Designing a small binder for a yeast DUF1748 protein

A threonine, with a hydroxyl and a methyl group, sits among the greasy side chains of a helix in our target, a DUF1748-domain-containing protein from Saccharomycetales. The binder is a helical miniprotein of 79 residues.

Target sequence: MTLLGKTVHITADLILVATCLAGIRRNTGLTPNLRYVKNDSIRDYTARYLKFGESCYDYSVAKIGASKYFSRK

Starting binder: SEEEELAEILIKVQGSILKGEPLSENEYLAYVNRLKRLGVPGAEEAEREIREIARKDPDSLQIAAIIIIILILAKAASQ

Predicted starting complex, target first:
């Protein structure tokens, strides 16, 4: 597996997980409770990852919303 | 090589987001110009989209990172 192939696979997985967590938060209000993460660096990393997931979610909705293959219920 | 350059761009863009090291509009456009030279489809539209975000909603500029990542993923999938 090439360097690009490994990097792409890891990237796709991270995006899918981040977007899924954003969807869960938006539909249920459930999101990781960062007050239990005591290391400041890990907490900041996790917060930025979750924020990135929210942005990925919004971008996906915008692109899907422009598609004729999807309809709004 | 092309593959190494695409992987480097992916790693750098993702790293900037997760490390909290924001990129400027010009830095994102530099990555897009590299994608144009590599023949990545959609890079010209991406340039326009990133410039519009920077003008209309600069607080959302990290969307440029998402655009760049998606272009590279799509290029890799076409191979």
């Amino acid at each position: 597996m090439t360097l690009l192939g490994k990097t792409v696979h890891i990237t796709a997985d991270l995006i899918l997980v981040a977007t899924c967590l954003a969807g869960i938060r938006r539909n249920t209000g459930l999101t990781p409770n960062l007050r239990y993460v005591k290391n400041d660096s890990i907490r900041d990393y996790t917060a930025r990852y979750l924020k990135f997931g929210e942005s990925c979610y919004d971008y996906s909705v915008a692109k899907i919303g422009a598609s004729k293959y999807f309809s709004r219920k | 090589s092309e593959e190494e350059e695409l992987a480097e761009i992916l790693i750098k863009v993702q790293g900037s987001i997760l490390k909290g090291e924001p990129l400027s509009e010009n830095e994102y456009l530099a990555y897009v110009n590299r994608l144009k030279r590599l023949g990545v489809p959609g890079a010209e539209e991406a340039e326009r989209e990133i410039r519009e975000i920077a003008r209309k909603d600069p607080d959302s500029l990290q969307i440029a990172a998402i655009i760049i990542i998606i272009l590279i993923l799509a290029k890799a999938a076409s191979q």

Every structure and outcome here comes from a computer model, and none has been tested experimentally.

That threonine is target Thr11. The binder's first and fourth helices meet it and a largely nonpolar surface extending from target Leu3 and Leu4 to Tyr45, Tyr49, Phe52 and Tyr59. Edits are always to the binder, and three-letter names always denote target residues. Each variant is built on the best design so far and compared with it.

Problem: Leucine 10 lies against Thr7, Val8 and Thr11, while glutamine 62 grazes Lys51 and Ser55. What follows from changing leucine 10 to histidine and glutamine 62 to glycine?

Solution: Predicted binding is impaired, and the model cannot place the binder reliably. Histidine may be too polar here, or glycine may loosen the fourth helix.

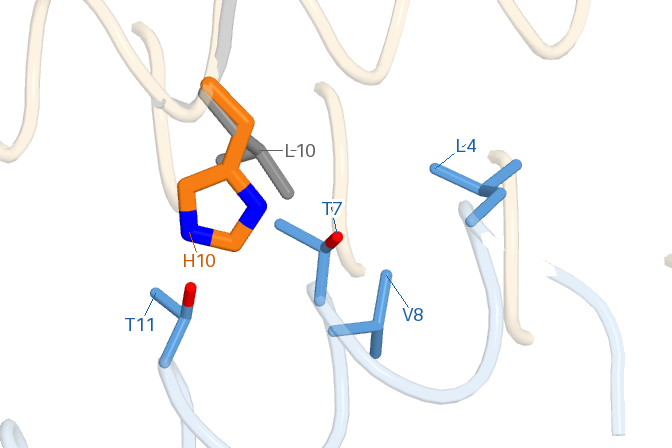
Leucine 10 (gray) to histidine (orange) near target Leu4, Thr7, Val8 and Thr11 (blue), overlaid on the earlier pose. In every panel, a dashed line is a polar contact in that particular model; the description keeps to bonds found in a majority of the models.

Problem: Isoleucine 11 touches Thr7, lysine 19 brushes Arg48, and isoleucine 67 meets Tyr59. Is it neutral to change isoleucine 11 to lysine, lysine 19 to phenylalanine and isoleucine 67 to leucine?

Solution: No, it is predicted to be detrimental, leaving the pose uncertain. This variant alone cannot tell us which edit is responsible.

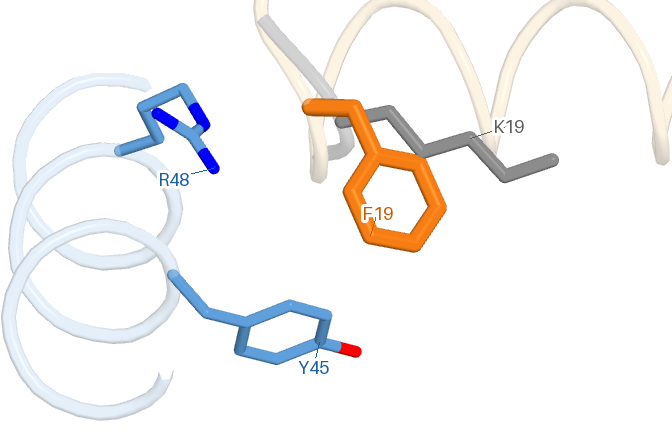
Lysine 19 to phenylalanine near Tyr45 and Arg48, overlaid on the earlier pose.

Problem: Leucine 18 rests on Tyr45 and Tyr49, and its backbone hydrogen-bonds to Arg48. Is leucine 18 to valine bad news?

Solution: Yes, predicted binding suffers and no dependable pose emerges. Valine may be too short to reach the rings.

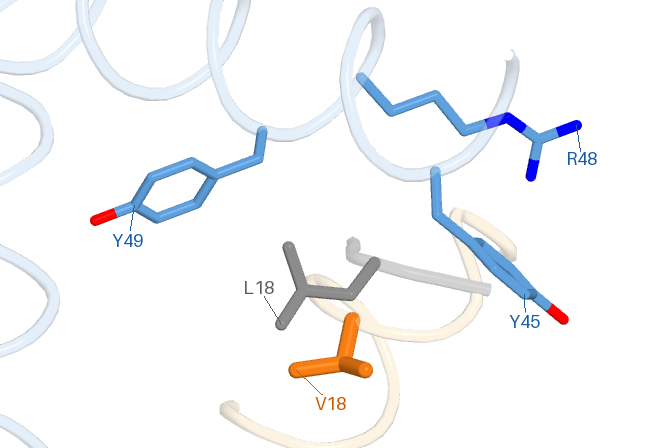
Leucine 18 to valine beside Tyr45, Arg48 and Tyr49.

Problem: Tyrosine 31, in the second helix, has no steady target contact. What is the consequence of tyrosine 31 to histidine?

Solution: Predicted binding is reduced and the placement is unclear. Contacts do not explain this, though the binder's own fold may be affected.

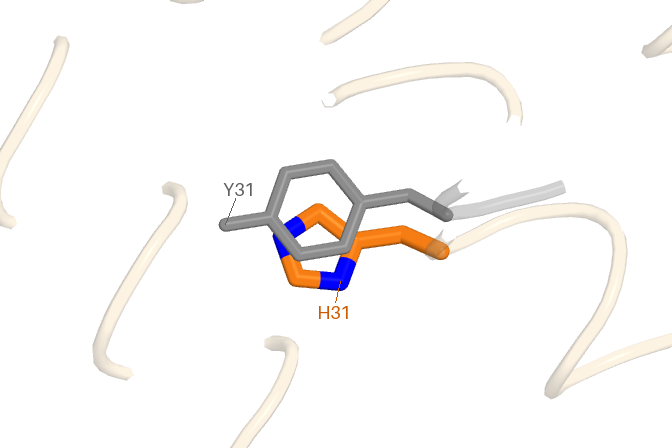
Tyrosine 31 to histidine, with no target residue close enough to draw.

Problem: Alanine 7 touches Leu3 and Leu4, lysine 19 grazes Arg48, and isoleucine 67 meets Tyr59. Does changing alanine 7 to valine, lysine 19 to phenylalanine and isoleucine 67 to leucine strengthen the hold?

Solution: Yes, greatly, by prediction, and all three edits are carried forward. Valine adds Thr7 to its contacts, phenylalanine settles against Tyr45, and leucine keeps Tyr59. The backbone bond to Arg48 passes from leucine 18 to glycine 20, and leucine 18 leaves Tyr45. Extra nonpolar contact probably helps, though no edit can take sole credit.

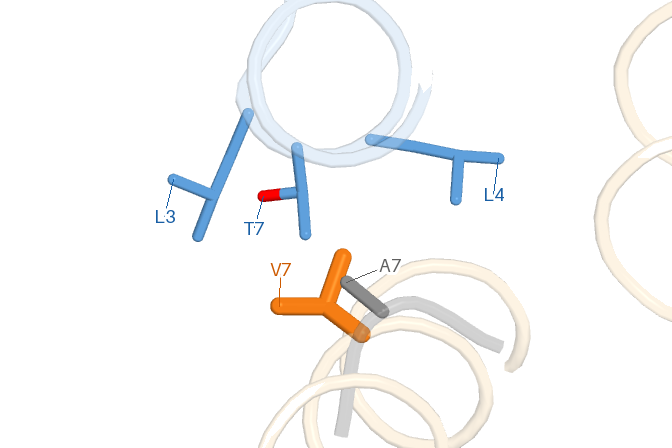
Alanine 7 to valine beside Leu3, Leu4 and Thr7.

Problem: Leucine 6 lies on Leu4 and isoleucine 63 on Tyr59. How would you characterise leucine 6 to methionine with isoleucine 63 to threonine?

Solution: Predicted binding improves, and both edits stay. Methionine keeps Leu4, while threonine touches Cys56 as well as Tyr59. Glutamate 3 gains Leu3 and alanine 64 gains Tyr59, suggesting that the helices seat more closely.

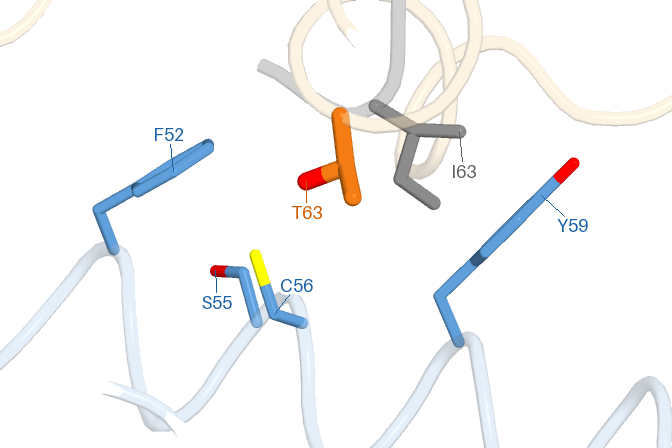
Isoleucine 63 to threonine near Phe52, Ser55, Cys56 and Tyr59.

Problem: Valine 7 now touches Leu3 and Leu4, leucine 10 touches Thr7 and Val8, and glutamine 14 hydrogen-bonds to Thr11. Is it neutral to change valine 7 and leucine 10 to tryptophan and glutamine 14 to leucine?

Solution: No, predicted binding falls sharply, with no trustworthy pose. Two bulky rings may crowd the interface, and leucine's side chain cannot hydrogen-bond.

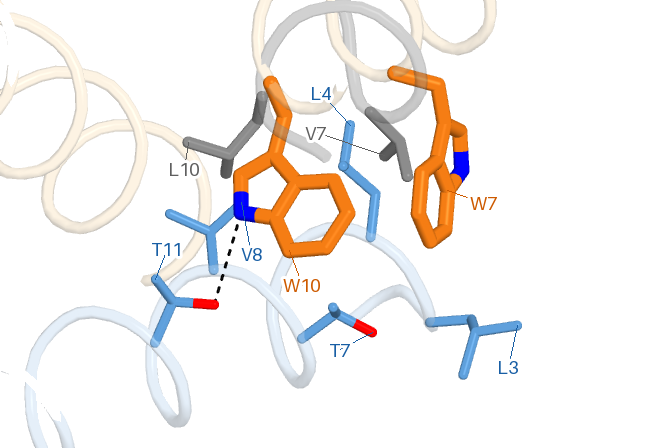
Valine 7 and leucine 10 to tryptophan near Leu3, Leu4, Thr7, Val8 and Thr11.

Problem: Glycine 20, in a loop, bonds to Arg48 through its backbone, and alanine 64 touches Tyr59. Do glycine 20 to lysine and alanine 64 to tyrosine spell trouble?

Solution: Yes, predicted binding suffers badly and the pose is unresolved. Lysine could strain the loop or repel Arg48, and tyrosine may not fit.

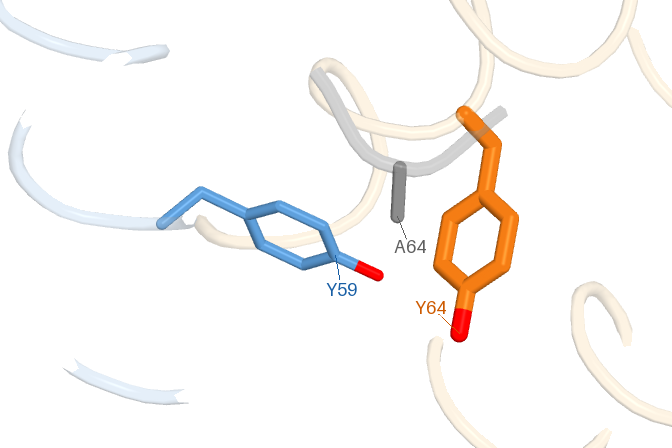
Alanine 64 to tyrosine beside Tyr59, overlaid on the earlier pose.

Problem: Methionine 6 meets Leu4, and valine 7 meets Leu3 and Leu4. How would you sum up methionine 6 to leucine with valine 7 to glutamate?

Solution: Predicted binding is much reduced, with placement in doubt. Leucine served at position 6 before, so a charge against the target's leucines is the likelier cause.

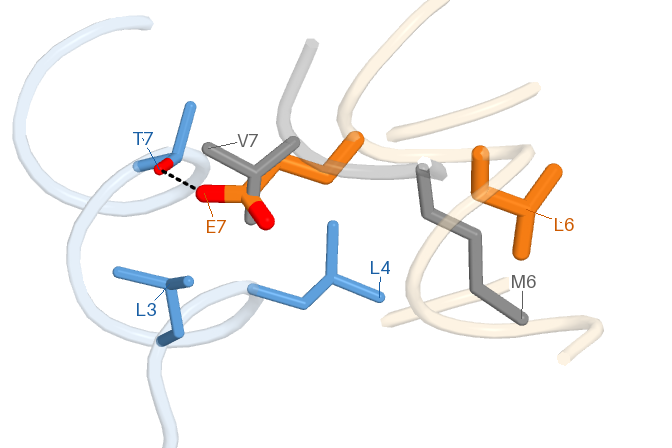
Methionine 6 to leucine and valine 7 to glutamate near Leu3, Leu4 and Thr7.

Problem: Isoleucine 11 now only skims Thr7. Does isoleucine 11 to lysine, by itself, tighten the hold?

Solution: No, predicted binding becomes far weaker and the model settles on no pose. So slight a contact explains little, but isoleucine may support the binder's own packing. This edit could also account for the earlier setback that included it.

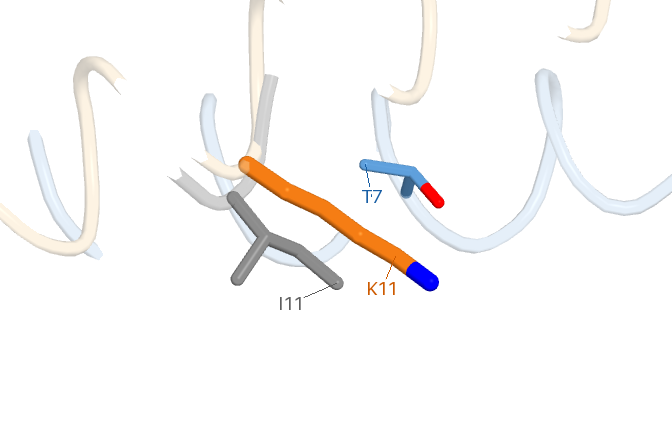
Isoleucine 11 to lysine beside Thr7.

Problem: Isoleucine 70, in the fourth helix, rests on Thr11. What comes of isoleucine 70 to leucine?

Solution: Predicted binding improves, and the edit is carried forward. Leucine reaches Val8, Thr11 and Ala12. Meanwhile valine 7 regains Thr7, leucine 10 regains Thr11, and leucine 67 gains Ile15. Leucine branches farther from the backbone than isoleucine, which probably fits this shallow patch better.

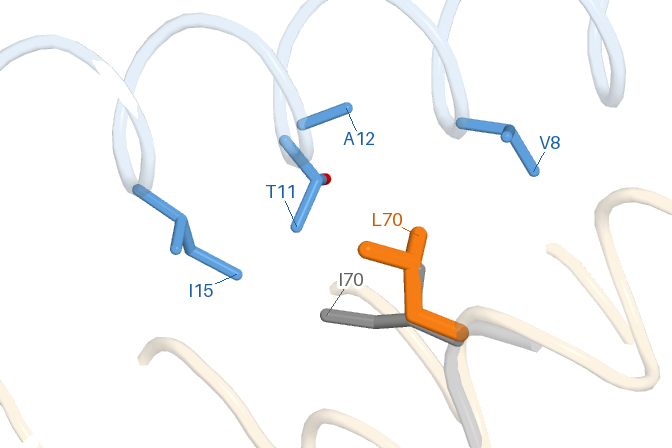
Isoleucine 70 to leucine among Val8, Thr11, Ala12 and Ile15.

Problem: Leucine 73 has only glancing contact with Leu4 and Val8. Is leucine 73 to phenylalanine neutral?

Solution: No, it is predicted to be detrimental. The ring does lean on Leu4, but glutamate 3 loses Leu3. The extra bulk may nudge the target's helix end aside.

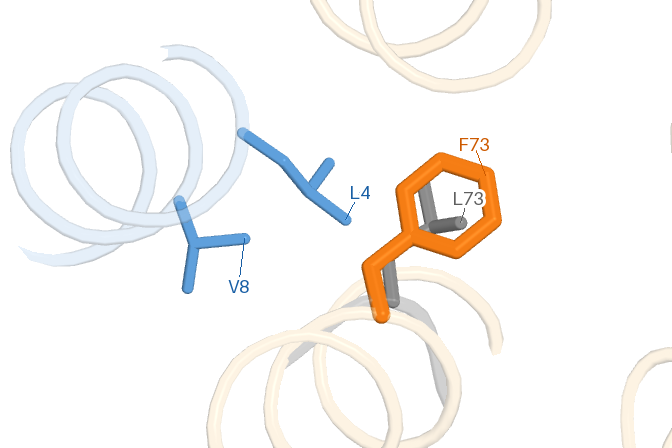
Leucine 73 to phenylalanine beside Leu4 and Val8.

Problem: Leucine 70 covers Val8, Thr11 and Ala12, alanine 74 grazes Val8, and alanine 77 touches Leu4. Is it bad news to change leucine 70 to isoleucine and alanines 74 and 77 to glycine?

Solution: Yes, predicted binding suffers. Isoleucine keeps only Thr11, both glycines merely brush the target, valine 7 loses Thr7, and leucine 10 loses Thr11. This largely undoes the previous gain in contacts, and the glycines may also fray the helix.

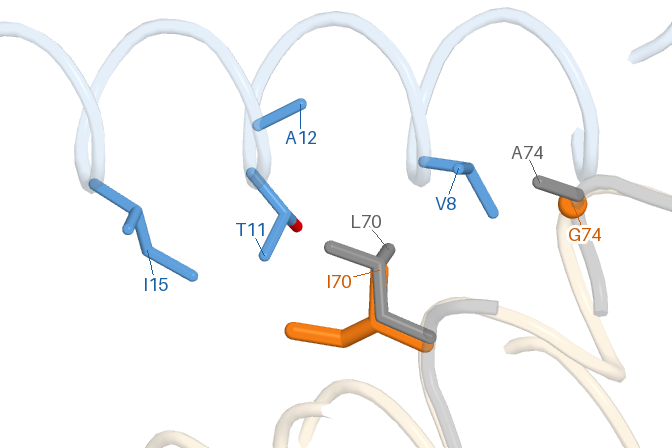
Leucine 70 to isoleucine and alanine 74 to glycine near Val8, Thr11, Ala12 and Ile15.

Problem: Isoleucine 11 skims Thr7, and leucine 70 spans Val8, Thr11 and Ala12. What is the consequence of isoleucine 11 to lysine with leucine 70 to glycine?

Solution: Predicted binding drops steeply, without a credible pose. The lysine was damaging alone, so the cost of stripping away the leucine side chain cannot be separated.

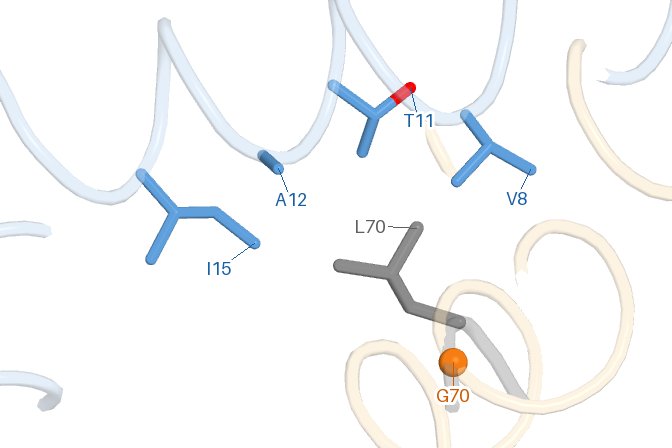
Leucine 70 to glycine near Val8, Thr11, Ala12 and Ile15, overlaid on the earlier pose.

Problem: Leucine 10 touches Thr7, Val8 and Thr11, glutamine 14 bonds to Thr11, and threonine 63 meets Cys56 and Tyr59. Does changing leucine 10 to glycine, glutamine 14 to lysine and threonine 63 to isoleucine strengthen the hold?

Solution: No, predicted binding is far weaker and the pose uncertain. Glycine probably leaves a hollow, while lysine puts a charge near greasy surface.

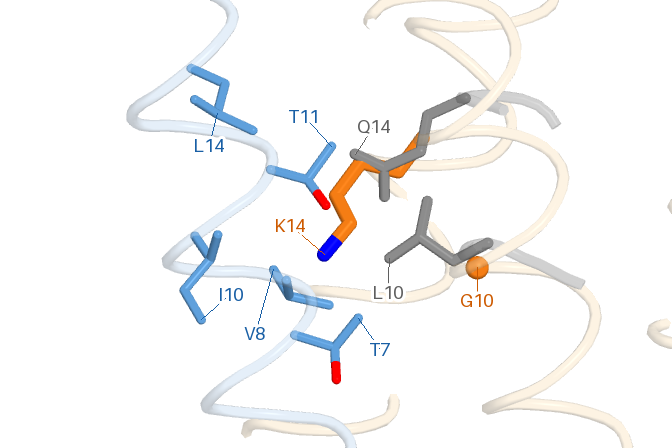
Leucine 10 to glycine and glutamine 14 to lysine near target Thr7, Val8, Ile10, Thr11 and Leu14, overlaid on the earlier pose.

Problem: Leucine 18 rests on Tyr49, phenylalanine 19 rests on Tyr45, and leucine 73 grazes Leu4 and Val8. How would you characterise leucine 18 to methionine, phenylalanine 19 to histidine and leucine 73 to phenylalanine?

Solution: Predicted binding is severely impaired, with no reliable placement. The edit at 73 cost less alone, so disturbed packing against the tyrosines probably adds to the loss.

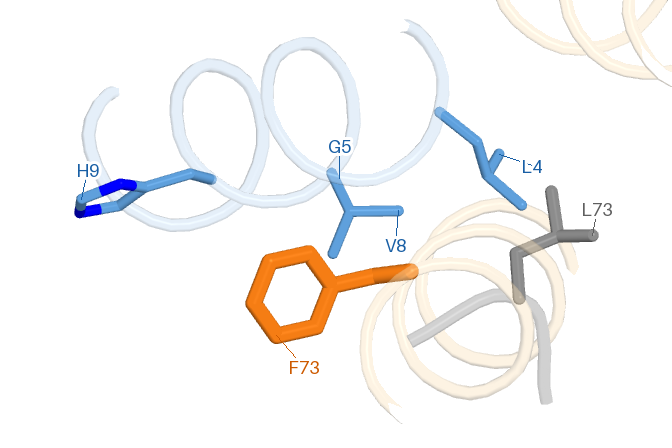
Leucine 73 to phenylalanine near Leu4, Gly5, Val8 and His9, overlaid on the earlier pose.

Problem: Valine 7 meets Leu3, Leu4 and Thr7, leucine 18 meets Tyr49, and alanine 64 meets Tyr59. Is it neutral to change valine 7 to glutamate, leucine 18 to asparagine and alanine 64 to valine?

Solution: No, it is predicted to be very detrimental, and the pose is unsettled. Polar groups replacing two greasy contacts are a plausible cause.

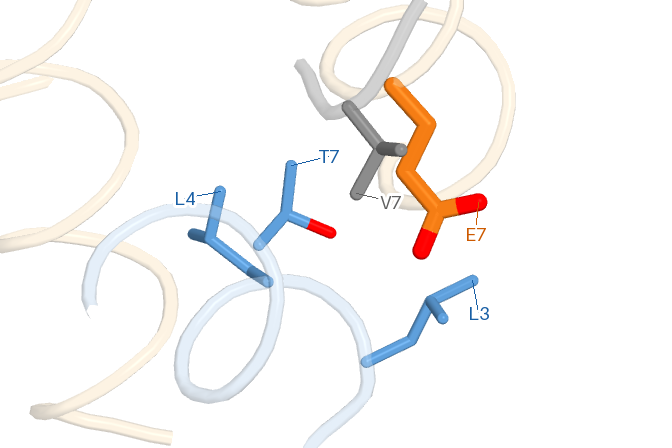
Valine 7 to glutamate near Leu3, Leu4 and Thr7, overlaid on the earlier pose.

Problem: Leucine 10 lies across Thr7, Val8 and Thr11, and alanine 64 touches Tyr59. Do leucine 10 to phenylalanine and alanine 64 to glycine hurt?

Solution: No, predicted binding is about the same, and neither edit is kept. Phenylalanine retains leucine's partners, while glycine only brushes Tyr59. Threonine 63 gains Ser55 and valine 7 loses Thr7. Both replacements seem tolerated, though their effects could cancel.

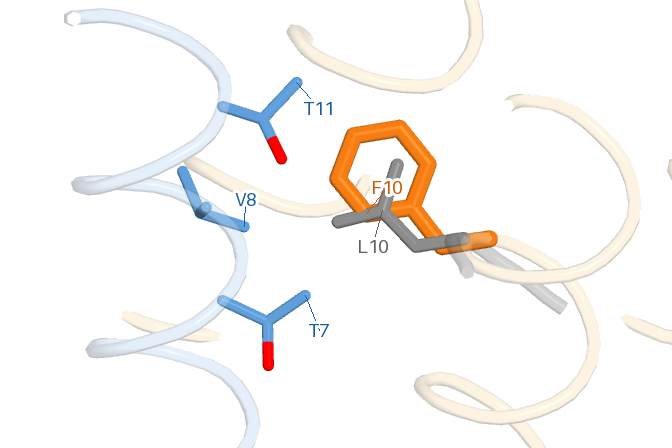
Leucine 10 to phenylalanine beside Thr7, Val8 and Thr11.

Problem: Threonine 63 touches Cys56 and Tyr59, and leucine 70 covers Val8, Thr11 and Ala12. How would you sum up threonine 63 to tyrosine with leucine 70 to isoleucine?

Solution: Predicted binding is greatly reduced, and the binder cannot be placed with confidence. Isoleucine 70 still allowed a pose earlier, so crowding by the tyrosine probably contributes.

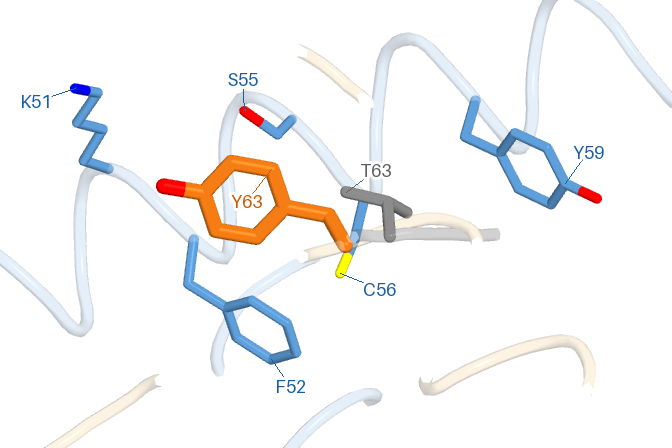
Threonine 63 to tyrosine near Lys51, Phe52, Ser55, Cys56 and Tyr59.

The best design overall carries methionine 6, valine 7, phenylalanine 19, threonine 63, leucine 67 and leucine 70. Its modelled interface is confident, and it is predicted to bind far better than the start.

Final binder: SEEEEMVEILIKVQGSILFGEPLSENEYLAYVNRLKRLGVPGAEEAEREIREIARKDPDSLQTAAILIILLILAKAASQ

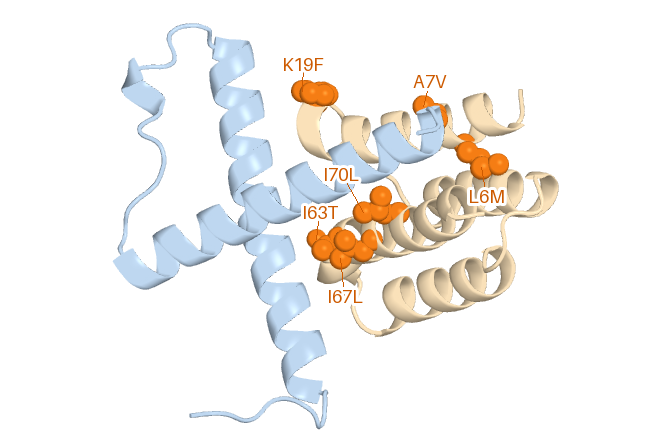
The final complex, with the target pale blue, the binder pale orange and the changed side chains as orange spheres.

For this target, the predictions favor well-fitted nonpolar side chains on two binder helices. The clearest preference is leucine at 70, over Val8, Thr11 and Ala12. Methionine 6 and valine 7 cover the region around Leu4, and position 10 takes leucine or, apparently, phenylalanine. Leucine 18 and phenylalanine 19 meet Tyr49 and Tyr45, while isoleucines 17 and 66 meet Phe52. Around Tyr59, the predictions favor small residues at 63 and 64, with leucine at 67. The final model's hydrogen bonds join glutamate 3 to Thr2 and the backbone of Leu3 and Leu4, glutamine 14 to Thr11, and the backbone of glycine 20 to Arg48.

Single edits argue against lysine at 11, valine at 18, histidine at 31 and phenylalanine at 73. With less certainty, since these came in combinations, the predictions also disfavor glutamate at 7, tryptophan at 7 or 10, histidine or glycine at 10, replacing glutamine 14, and tyrosine at 63 or 64.